# Shaping an antibody against the spore protein Tlp

Tlp is a small, acid-soluble spore protein from Bacillales. The site lay on its helices, where nonpolar side chains sat among polar and charged ones, many of them glutamates.

Target sequence: MTKHNQPKPDDRSDNVEKLQDNIQNTIENMEEAEASMETASEEQKQAIQQKNERRRESIKGMREEASDEAHDH

Starting antibody Fv: VH: QVQLRESGPGLVKPSQTLSLTCTVSGDYDPDEIYTWNWIRQRPGRGLEWIGYITFNGLTRYNPSLRSRIAISLETAKNQLSLRLSSVSAADTAIYYCARITIYFEGTLVIHLMEFWGQGTLVTVSS VL: DIQMTQSPSSLSASVGDRVTITCRASHNISNKLNWYQQKPGKAPKLLIYARSNLKSGVPSRFSGSGSRTDFTLTISSLQPEDFAAYYCQQVTSRSVTFGQGTRLEIK

Structure prediction before any mutation:
Amino acid sequence: MTKHNQPKPDDRSDNVEKLQDNIQNTIENMEEAEASMETASEEQKQAIQQKNERRRESIKGMREEASDEAHDH
Amino acid sequence: QVQLRESGPGLVKPSQTLSLTCTVSGDYDPDEIYTWNWIRQRPGRGLEWIGYITFNGLTRYNPSLRSRIAISLETAKNQLSLRLSSVSAADTAIYYCARITIYFEGTLVIHLMEFWGQGTLVTVSS
Amino acid sequence: DIQMTQSPSSLSASVGDRVTITCRASHNISNKLNWYQQKPGKAPKLLIYARSNLKSGVPSRFSGSGSRTDFTLTISSLQPEDFAAYYCQQVTSRSVTFGQGTRLEIK
């Protein structure tokens, strides 16, 4: 049975769900980081801001990719 | 602009399941991050959040109602659904659907619930 | 989990009055607070988001302030069309909670 060894042609639906789960998790991580800012040192605030900027860019890319993959189905 | 409209039976008998749909229409940016929400308002009471579903089907529910709620999304039909099981007179309310748009202002996460349906009254009575 | 306590539950005021409505969170919610107006028979309308940002099209007599757990909606000079119910809302990806509401009645 060689069919079980081949890549599945519709892995894209799994990828959309995984991307959207990652988006939600990343947003929640941004929110947790925001909550910690009030008690953070200036050094910690700068680190949080830089990380959340990277998270923001990552979310944008993942959202665009999820839209493209959803439309292909 | 996105538009929402609730529909369903106006009367439901006690112990049955309340089932509502929200039809989504109009133009919106497909790359936006959003959640689809159900809210209710019992007579003479305030607004009560029921739960949401994300565009990929992840749900979160109000803990006080969680055991009785099911929210689902039928993207091919542009429809959001609410099922609330084992209803009683306490579930008589106007039910709204609404969309939250999530966007970012610098490092801040902003949640806007600015698009609401007109609401639909559901009465639970024998 | 997070509770939002709004006060007063109702009030009467005259046109031209300054009105304040308060909202208290059971936990620090940072700036994750919105304010809504609801007129009889209508869906709620977003007024203020993220504590103090005025939604486009909302009159400048409305303002929001506060921090952490204590938040205030202010109407600087009450107009007849401001007769409505007002709700605060805590909102994050994890949860959404409304205050109990405040009915504002115009004398």
């Amino acid at each position: 049975m060689t069919k079980h060894n081949q890549p599945k042609p519709d892995d894209r639906s799994d990828n959309v769900e995984k991307l959207q789960d990652n988006i939600q998790n990343t947003i929640e991580n941004m929110e947790e980081a925001e909550a910690s800012m009030e008690t953070a040192s200036e050094e910690q605030k700068q680190a949080i801001q830089q990380k959340n900027e990277r998270r923001r860019e990552s979310i944008k890319g993942m959202r665009e990719e999820a839209s493209d993959e959803a439309h292909d189905h | 602009q996105v538009q929402l409209r609730e529909s369903g039976p106006g009367l439901v008998k006690p112990s049955q399941t309340l089932s509502l749909t929200c039809t989504v229409s109009g133009d919106y940016d497909p790359d936006e991050i959003y959640t689809w929400n159900w809210i209710r308002q019992r007579p003479g009471r305030g607004l009560e959040w029921i739960g949401y579903i994300t565009f990929n089907g992840l749900t979160r529910y109000n803990p006080s109602l969680r055991s009785r709620i099911a929210i689902s999304l039928e993207t091919a039909k542009n429809q959001l659904s609410l099922r609330l099981s084992s209803v009683s007179a306490a579930d008589t309310a106007i039910y709204y659907c609404a969309r939250i748009t999530i966007y970012f202002e610098g490092t801040l996460v902003i949640h806007l619930m600015e698009f609401w349906g007109q609401g639909t009254l559901v009465t639970v009575s024998s | 989990d997070i509770q939002m306590t709004q006060s007063p539950s109702s009030l009467s005021a005259s046109v031209g009055d300054r009105v304040t409505i308060t909202c208290r969170a059971s936990h620090n919610i940072s700036n994750k607070l919105n304010w809504y107006q609801q007129k009889p028979g209508k869906a709620p309308k977003l007024l203020i988001y993220a504590r103090s940002n005025l939604k486009s099209g909302v009159p400048s007599r409305f303002s929001g302030s506060g921090s952490r757990t204590d938040f205030t909606l202010t109407i600087s000079s009450l107009q007849p069309e401001d007769f409505a119910a007002y709700y605060c809302q805590q909102v994050t990806s994890r949860s959404v909670t409304f205050g109990q509401g405040t009915r504002l009645e115009i004398k």

All structures and binding effects here were computed, and none were measured. Numbering runs sequentially along each chain rather than following an antibody scheme. Each step tested one or two swaps on the template, the best design up to that point.

## CDR-H1 and CDR-H3

In step 1, aspartate in place of heavy-chain Glu32 was expected to leave binding as it was. Both residues hydrogen-bonded to the target's Arg63 through their backbone, which a shorter side chain need not disturb. The template kept glutamate.

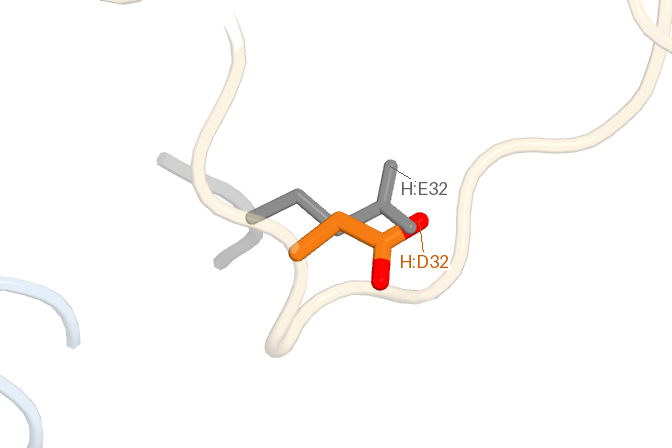
Aspartate in place of heavy-chain Glu32, with no target residue near enough to draw; close-ups show old side chains in gray, new ones in orange and target residues in blue. The close-ups each come from a single predicted structure, whose polar contacts are dashed; the discussion ignores those that don't recur across predictions.

In step 2, lysine in place of heavy-chain Thr107 presumably made the antibody a far poorer binder, and it was dropped. Threonine had rested against the target's Gln49 and Asn52. With lysine, the complex could not be modelled confidently, perhaps because a long, charged side chain did not fit there.

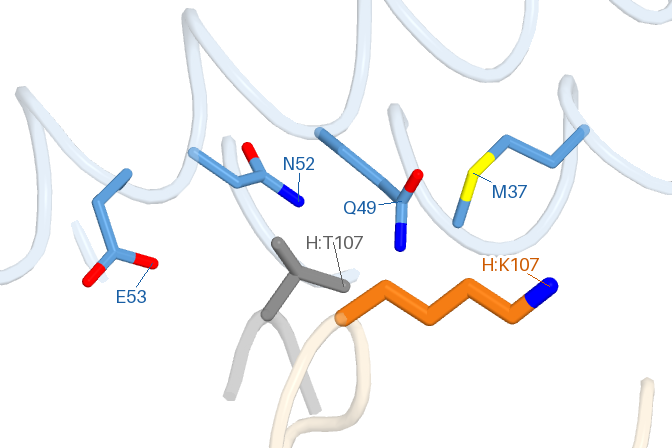
Lysine in place of heavy-chain Thr107, with target Gln49, Asn52 and Glu53.

Step 3 put glutamate in place of heavy-chain Leu112, and predicted binding was essentially unchanged. Neither residue held a steady contact with Tlp, although heavy-chain Phe55 lost its packing on the target's Gln20. Leucine stayed.

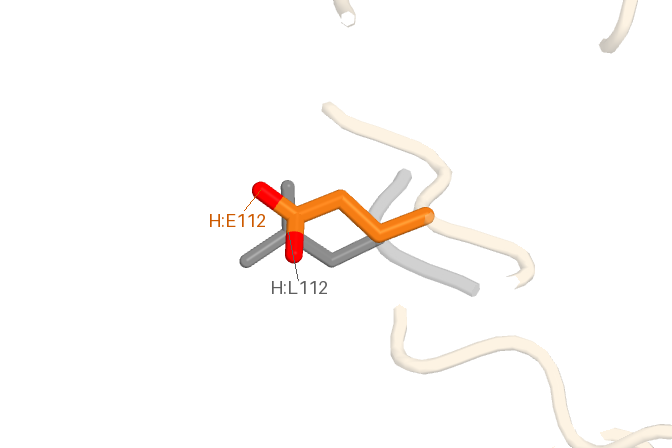
Glutamate in place of heavy-chain Leu112, with no target residue near enough to draw.

## CDR-H2 and CDR-L3

In step 4, alanine in place of heavy-chain Thr54 was expected to improve binding, and it entered the template. Both residues only grazed the target's Gln24, but the neighbors shifted. Heavy-chain Phe55 gained packing on target Ile23 and Gln24, and heavy-chain Asn56 also settled against Gln24.

Meanwhile, heavy-chain Tyr52 lost its hydrogen bond to Gln24, and light-chain Arg94 lost its packing and salt bridge with target Glu28. The smaller side chain may have let the loop sit closer to the helix, outweighing those losses.

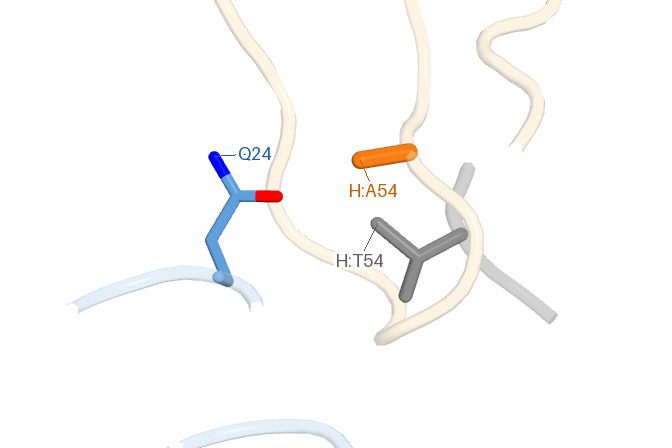
Alanine in place of heavy-chain Thr54, with target Gln24.

In step 5, phenylalanine in place of light-chain Thr92 presumably left binding on par with the template, which kept threonine. The ring lay against the target's Glu31 and Ala35, where threonine had only brushed Glu31. Other packing came and went, and light-chain Ser93 lost a hydrogen bond to Glu31, so gains and losses may have cancelled.

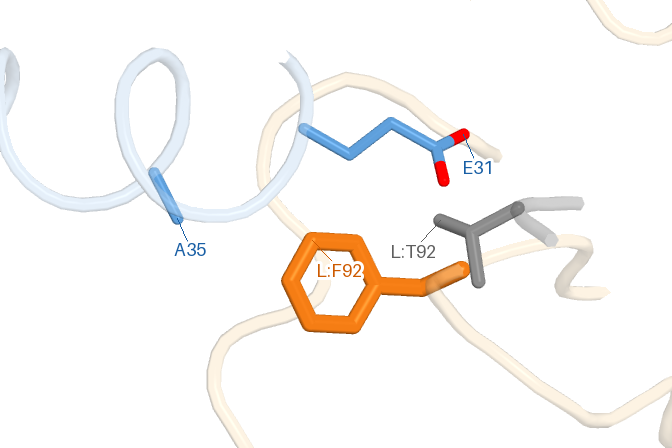
Phenylalanine in place of light-chain Thr92, with target Glu31 and Ala35.

Step 6 put proline in place of heavy-chain Phe55, and modelled binding was impaired. Phenylalanine had covered the target's Gln20, Ile23 and Gln24, whereas proline scarcely reached Gln20. Heavy-chain Asn56 also slipped off Gln24. The hydrogen bond and salt bridge lost in step 4 returned, but apparently could not make up for the missing aromatic surface. Phenylalanine stayed.

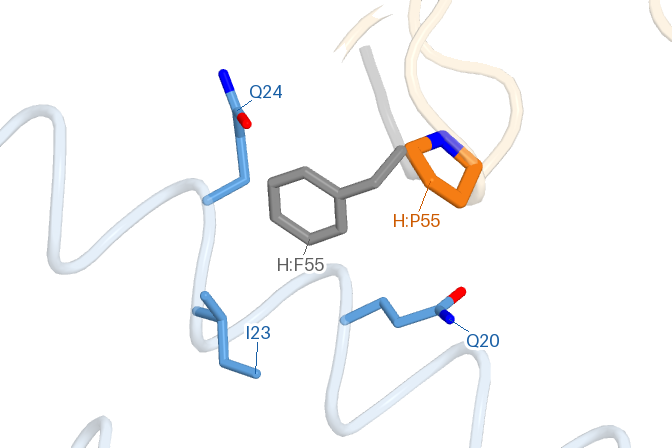
Proline in place of heavy-chain Phe55, with target Gln20, Ile23 and Gln24.

## CDR-H3 against the helices

In step 7, serine in place of heavy-chain Thr107 was expected to strengthen binding, and it was carried forward. Threonine had been packing on the target's Gln49, Asn52 and Glu53. Serine kept the Gln49 contact and made a backbone hydrogen bond to Asn52. Losing a methyl group probably let the backbone approach, a reading that also fit lysine's result.

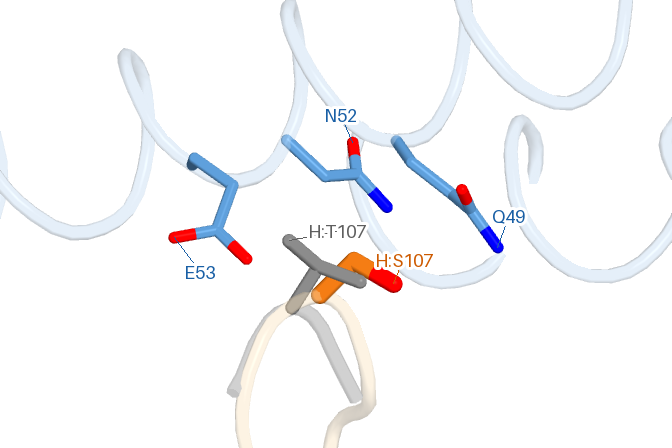
Serine in place of heavy-chain Thr107, with target Gln49, Asn52 and Glu53.

In step 8, serines in place of both heavy-chain Phe104 and light-chain Thr92 presumably made binding far inferior, and neither was kept. Phe104 had spanned the target's Ile27, Met30, Arg56 and Ile59, while serine reached only Arg56. Light-chain position 92 still just skimmed target Glu31. Uncovering the nonpolar patch seemed the likelier cause, though the two swaps were not tested separately.

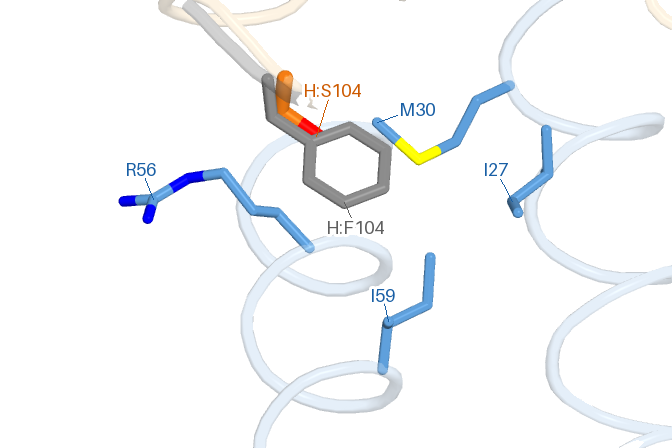
Serine in place of heavy-chain Phe104, with target Ile27, Met30, Arg56 and Ile59.

Step 9 put alanine in place of heavy-chain Val109, and predicted binding suffered. The backbone hydrogen bond to the target's Glu34 survived, but the packing on Met30 and Glu31 vanished. Light-chain Ser30 also lost its hydrogen bond to target Glu38. Valine's branched side chain probably filled space that alanine could not, and the template retained it.

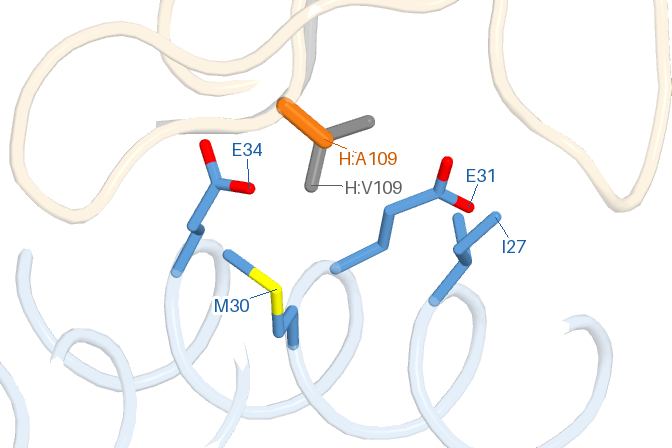
Alanine in place of heavy-chain Val109, with target Met30, Glu31 and Glu34.

## The loops facing Tlp's Asp21 to Glu32

In step 10, lysine in place of heavy-chain Leu58 was expected to make little difference to binding. Leucine had leaned on the target's Gln24, while lysine found no lasting partner, even among the nearby acids. That packing therefore seemed dispensable, but leucine stayed.

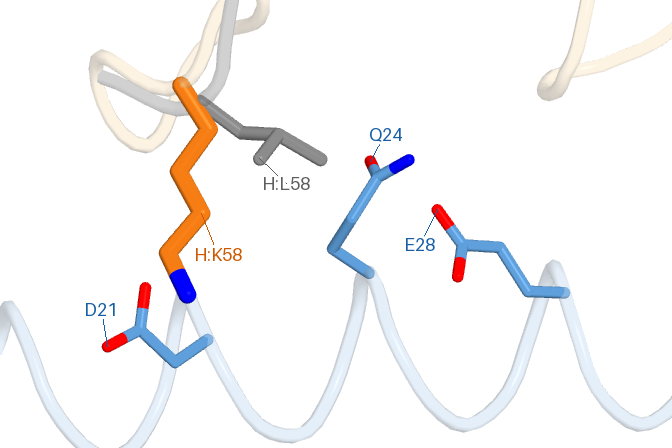
Lysine in place of heavy-chain Leu58, with target Asp21, Gln24 and Glu28.

In step 11, histidine in place of light-chain Arg94 presumably left the antibody binding about as well as the template. By then arginine made only glancing contact with the target's Glu28 and Glu31, as did histidine, so there was probably little to lose. Arginine remained.

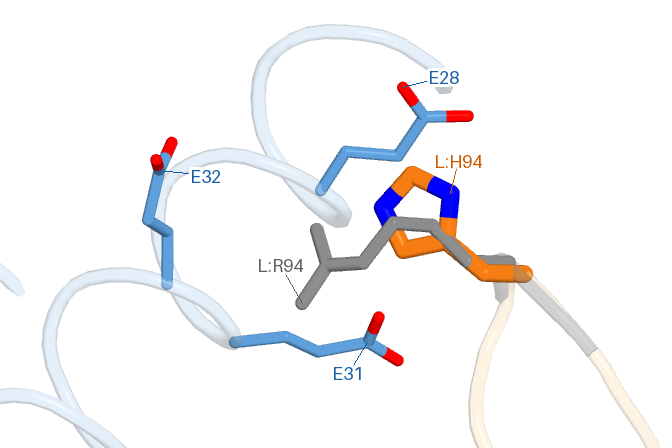
Histidine in place of light-chain Arg94, with target Glu28, Glu31 and Glu32.

Step 12 paired tryptophan in place of heavy-chain Asn56 with aspartate in place of light-chain Ser93, and computed binding was severely impaired. Asn56 had packed on the target's Gln20 and Gln24 and hydrogen-bonded to Asp21, while Ser93 had hydrogen-bonded to target Glu31. No reliable model of the complex emerged. Tryptophan may have crowded the helix, or aspartate may have repelled Glu31, but neither swap could be singled out. Both were discarded.

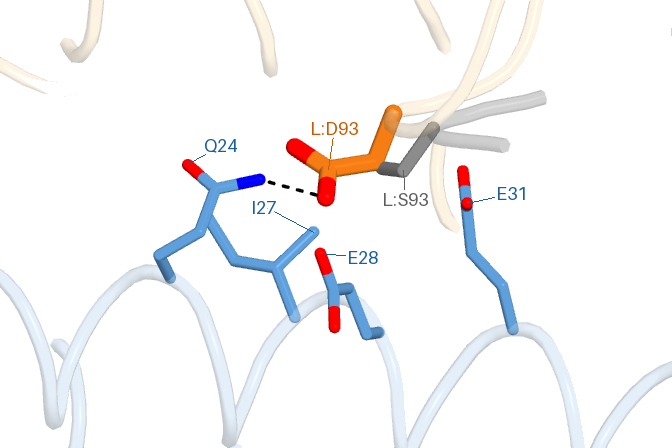
Aspartate in place of light-chain Ser93, with target Ile27, Glu28 and Glu31.

In step 13, threonine in place of light-chain Ser93 was expected to leave binding much the same. It preserved the hydrogen bonds to the target's Glu31, as might be expected of another hydroxyl residue, and added packing on Ile27 and Glu31. However, heavy-chain Ile102 lost contact with Ile27, among other shifts. Serine stayed.

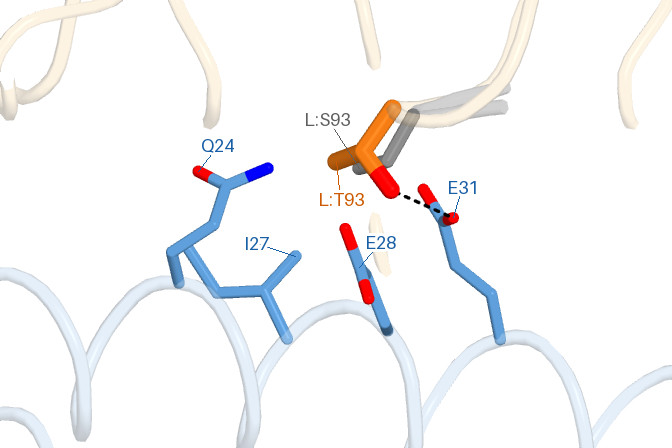
Threonine in place of light-chain Ser93, with target Ile27 and Glu31.

In step 14, leucine in place of heavy-chain Ile33 and tyrosine in place of heavy-chain Thr35 presumably made the antibody a better binder, and both joined the template. Leucine stayed against the target's Arg63 but moved from Ile27 to Ile23. Tyrosine packed on target Gln24 and hydrogen-bonded to it, where the shorter threonine had made no stable contact.

Heavy-chain Glu32 also gained a salt bridge with Arg63, and heavy-chain Phe55 reached Ile27. The pair probably fitted the helices more closely, though the credit could not be divided.

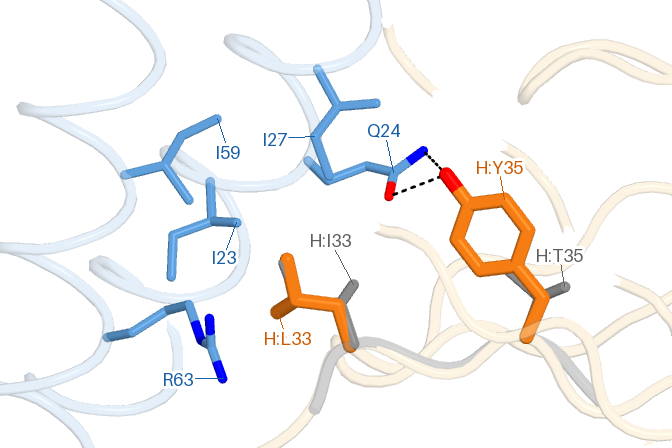
Leucine and tyrosine in place of heavy-chain Ile33 and Thr35, with target Ile23, Gln24, Ile27 and Arg63.

## CDR-H3 and CDR-L1

Step 15 put arginine in place of heavy-chain Leu108, and predicted binding held level. Arginine kept leucine's packing on the target's Glu34 and added a salt bridge to it. Exposed charge pairs often gain little because water competes for both partners, which may have applied here. Leucine was retained.

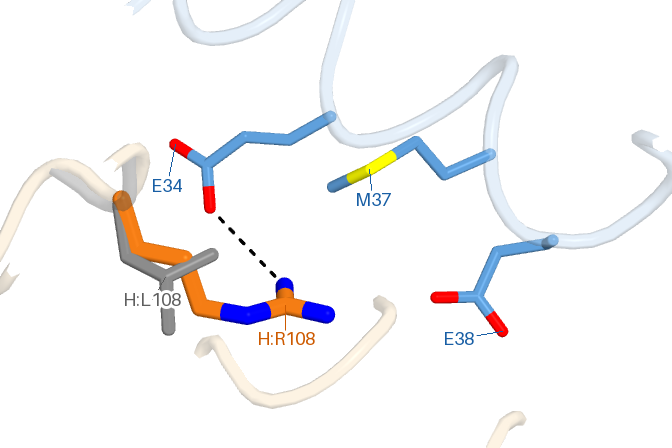
Arginine in place of heavy-chain Leu108, with target Glu34, Met37 and Glu38.

In step 16, valine in place of heavy-chain Ile110 was expected to leave binding about where it was. Neither of these similar side chains engaged Tlp consistently, and isoleucine stayed.

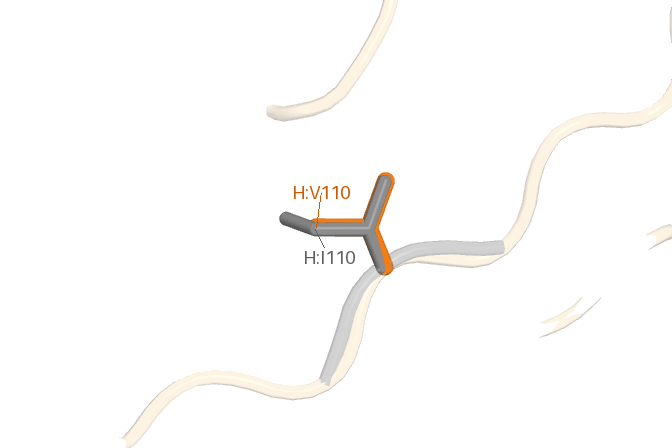
Valine in place of heavy-chain Ile110, with no target residue near enough to draw.

In step 17, leucine in place of light-chain Ser30 presumably gave binding comparable to the template's, and it was not adopted. Serine's hydrogen bond to the target's Glu38 gave way to broader packing across Glu34, Ala35 and Glu38. Light-chain Asn28 picked up a hydrogen bond to Glu38, possibly compensating.

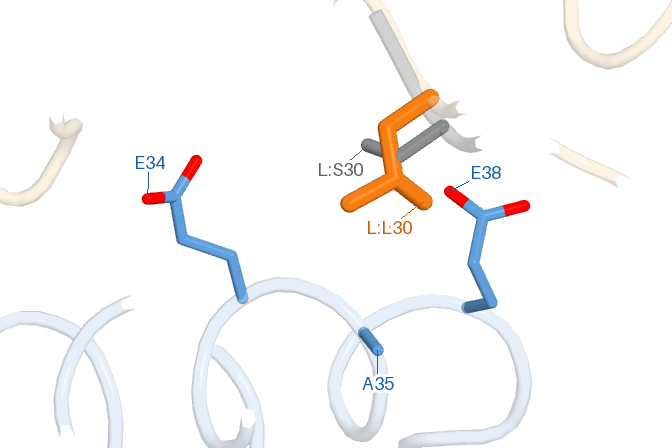
Leucine in place of light-chain Ser30, with target Glu34, Ala35 and Glu38.

## The whole interface

The best design came from step 14 and carried four heavy-chain swaps: Leu33, Tyr35, Ala54 and Ser107. Its interface was modelled with confidence, and it was predicted to bind far better than the starting antibody.

Final sequence: VH: QVQLRESGPGLVKPSQTLSLTCTVSGDYDPDELYYWNWIRQRPGRGLEWIGYIAFNGLTRYNPSLRSRIAISLETAKNQLSLRLSSVSAADTAIYYCARITIYFEGSLVIHLMEFWGQGTLVTVSS VL: DIQMTQSPSSLSASVGDRVTITCRASHNISNKLNWYQQKPGKAPKLLIYARSNLKSGVPSRFSGSGSRTDFTLTISSLQPEDFAAYYCQQVTSRSVTFGQGTRLEIK

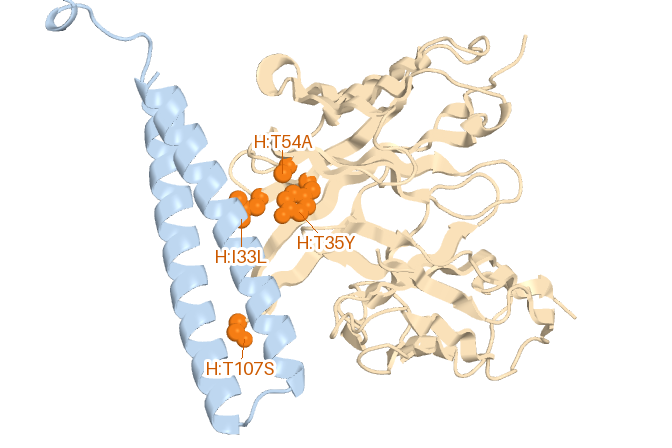
The final complex, with Tlp in pale blue, the antibody in pale orange and side chains that differ from the start as orange spheres.

The predictions favored nonpolar cover over Tlp's Ile23, Ile27, Met30 and Ile59, supplied by aromatic rings at heavy-chain 55 and 104 and a branched side chain at heavy-chain 109. They also favored small residues at heavy-chain 54 and 107, and the pairing of heavy-chain Leu33 with Tyr35 near target Ile23 and Gln24.

Around that core, the best model kept neutral hydrogen-bonding residues: heavy-chain Asn56 facing target Asp21, and light-chain Ser93, where threonine also served, facing target Glu31. Extra positive charge near the target's acids brought no predicted gain, nor did added bulk at light-chain 30 or 92.

The predictions argued against trimming the nonpolar side chains of the core, placing lysine at heavy-chain 107, or combining tryptophan at heavy-chain 56 with aspartate at light-chain 93.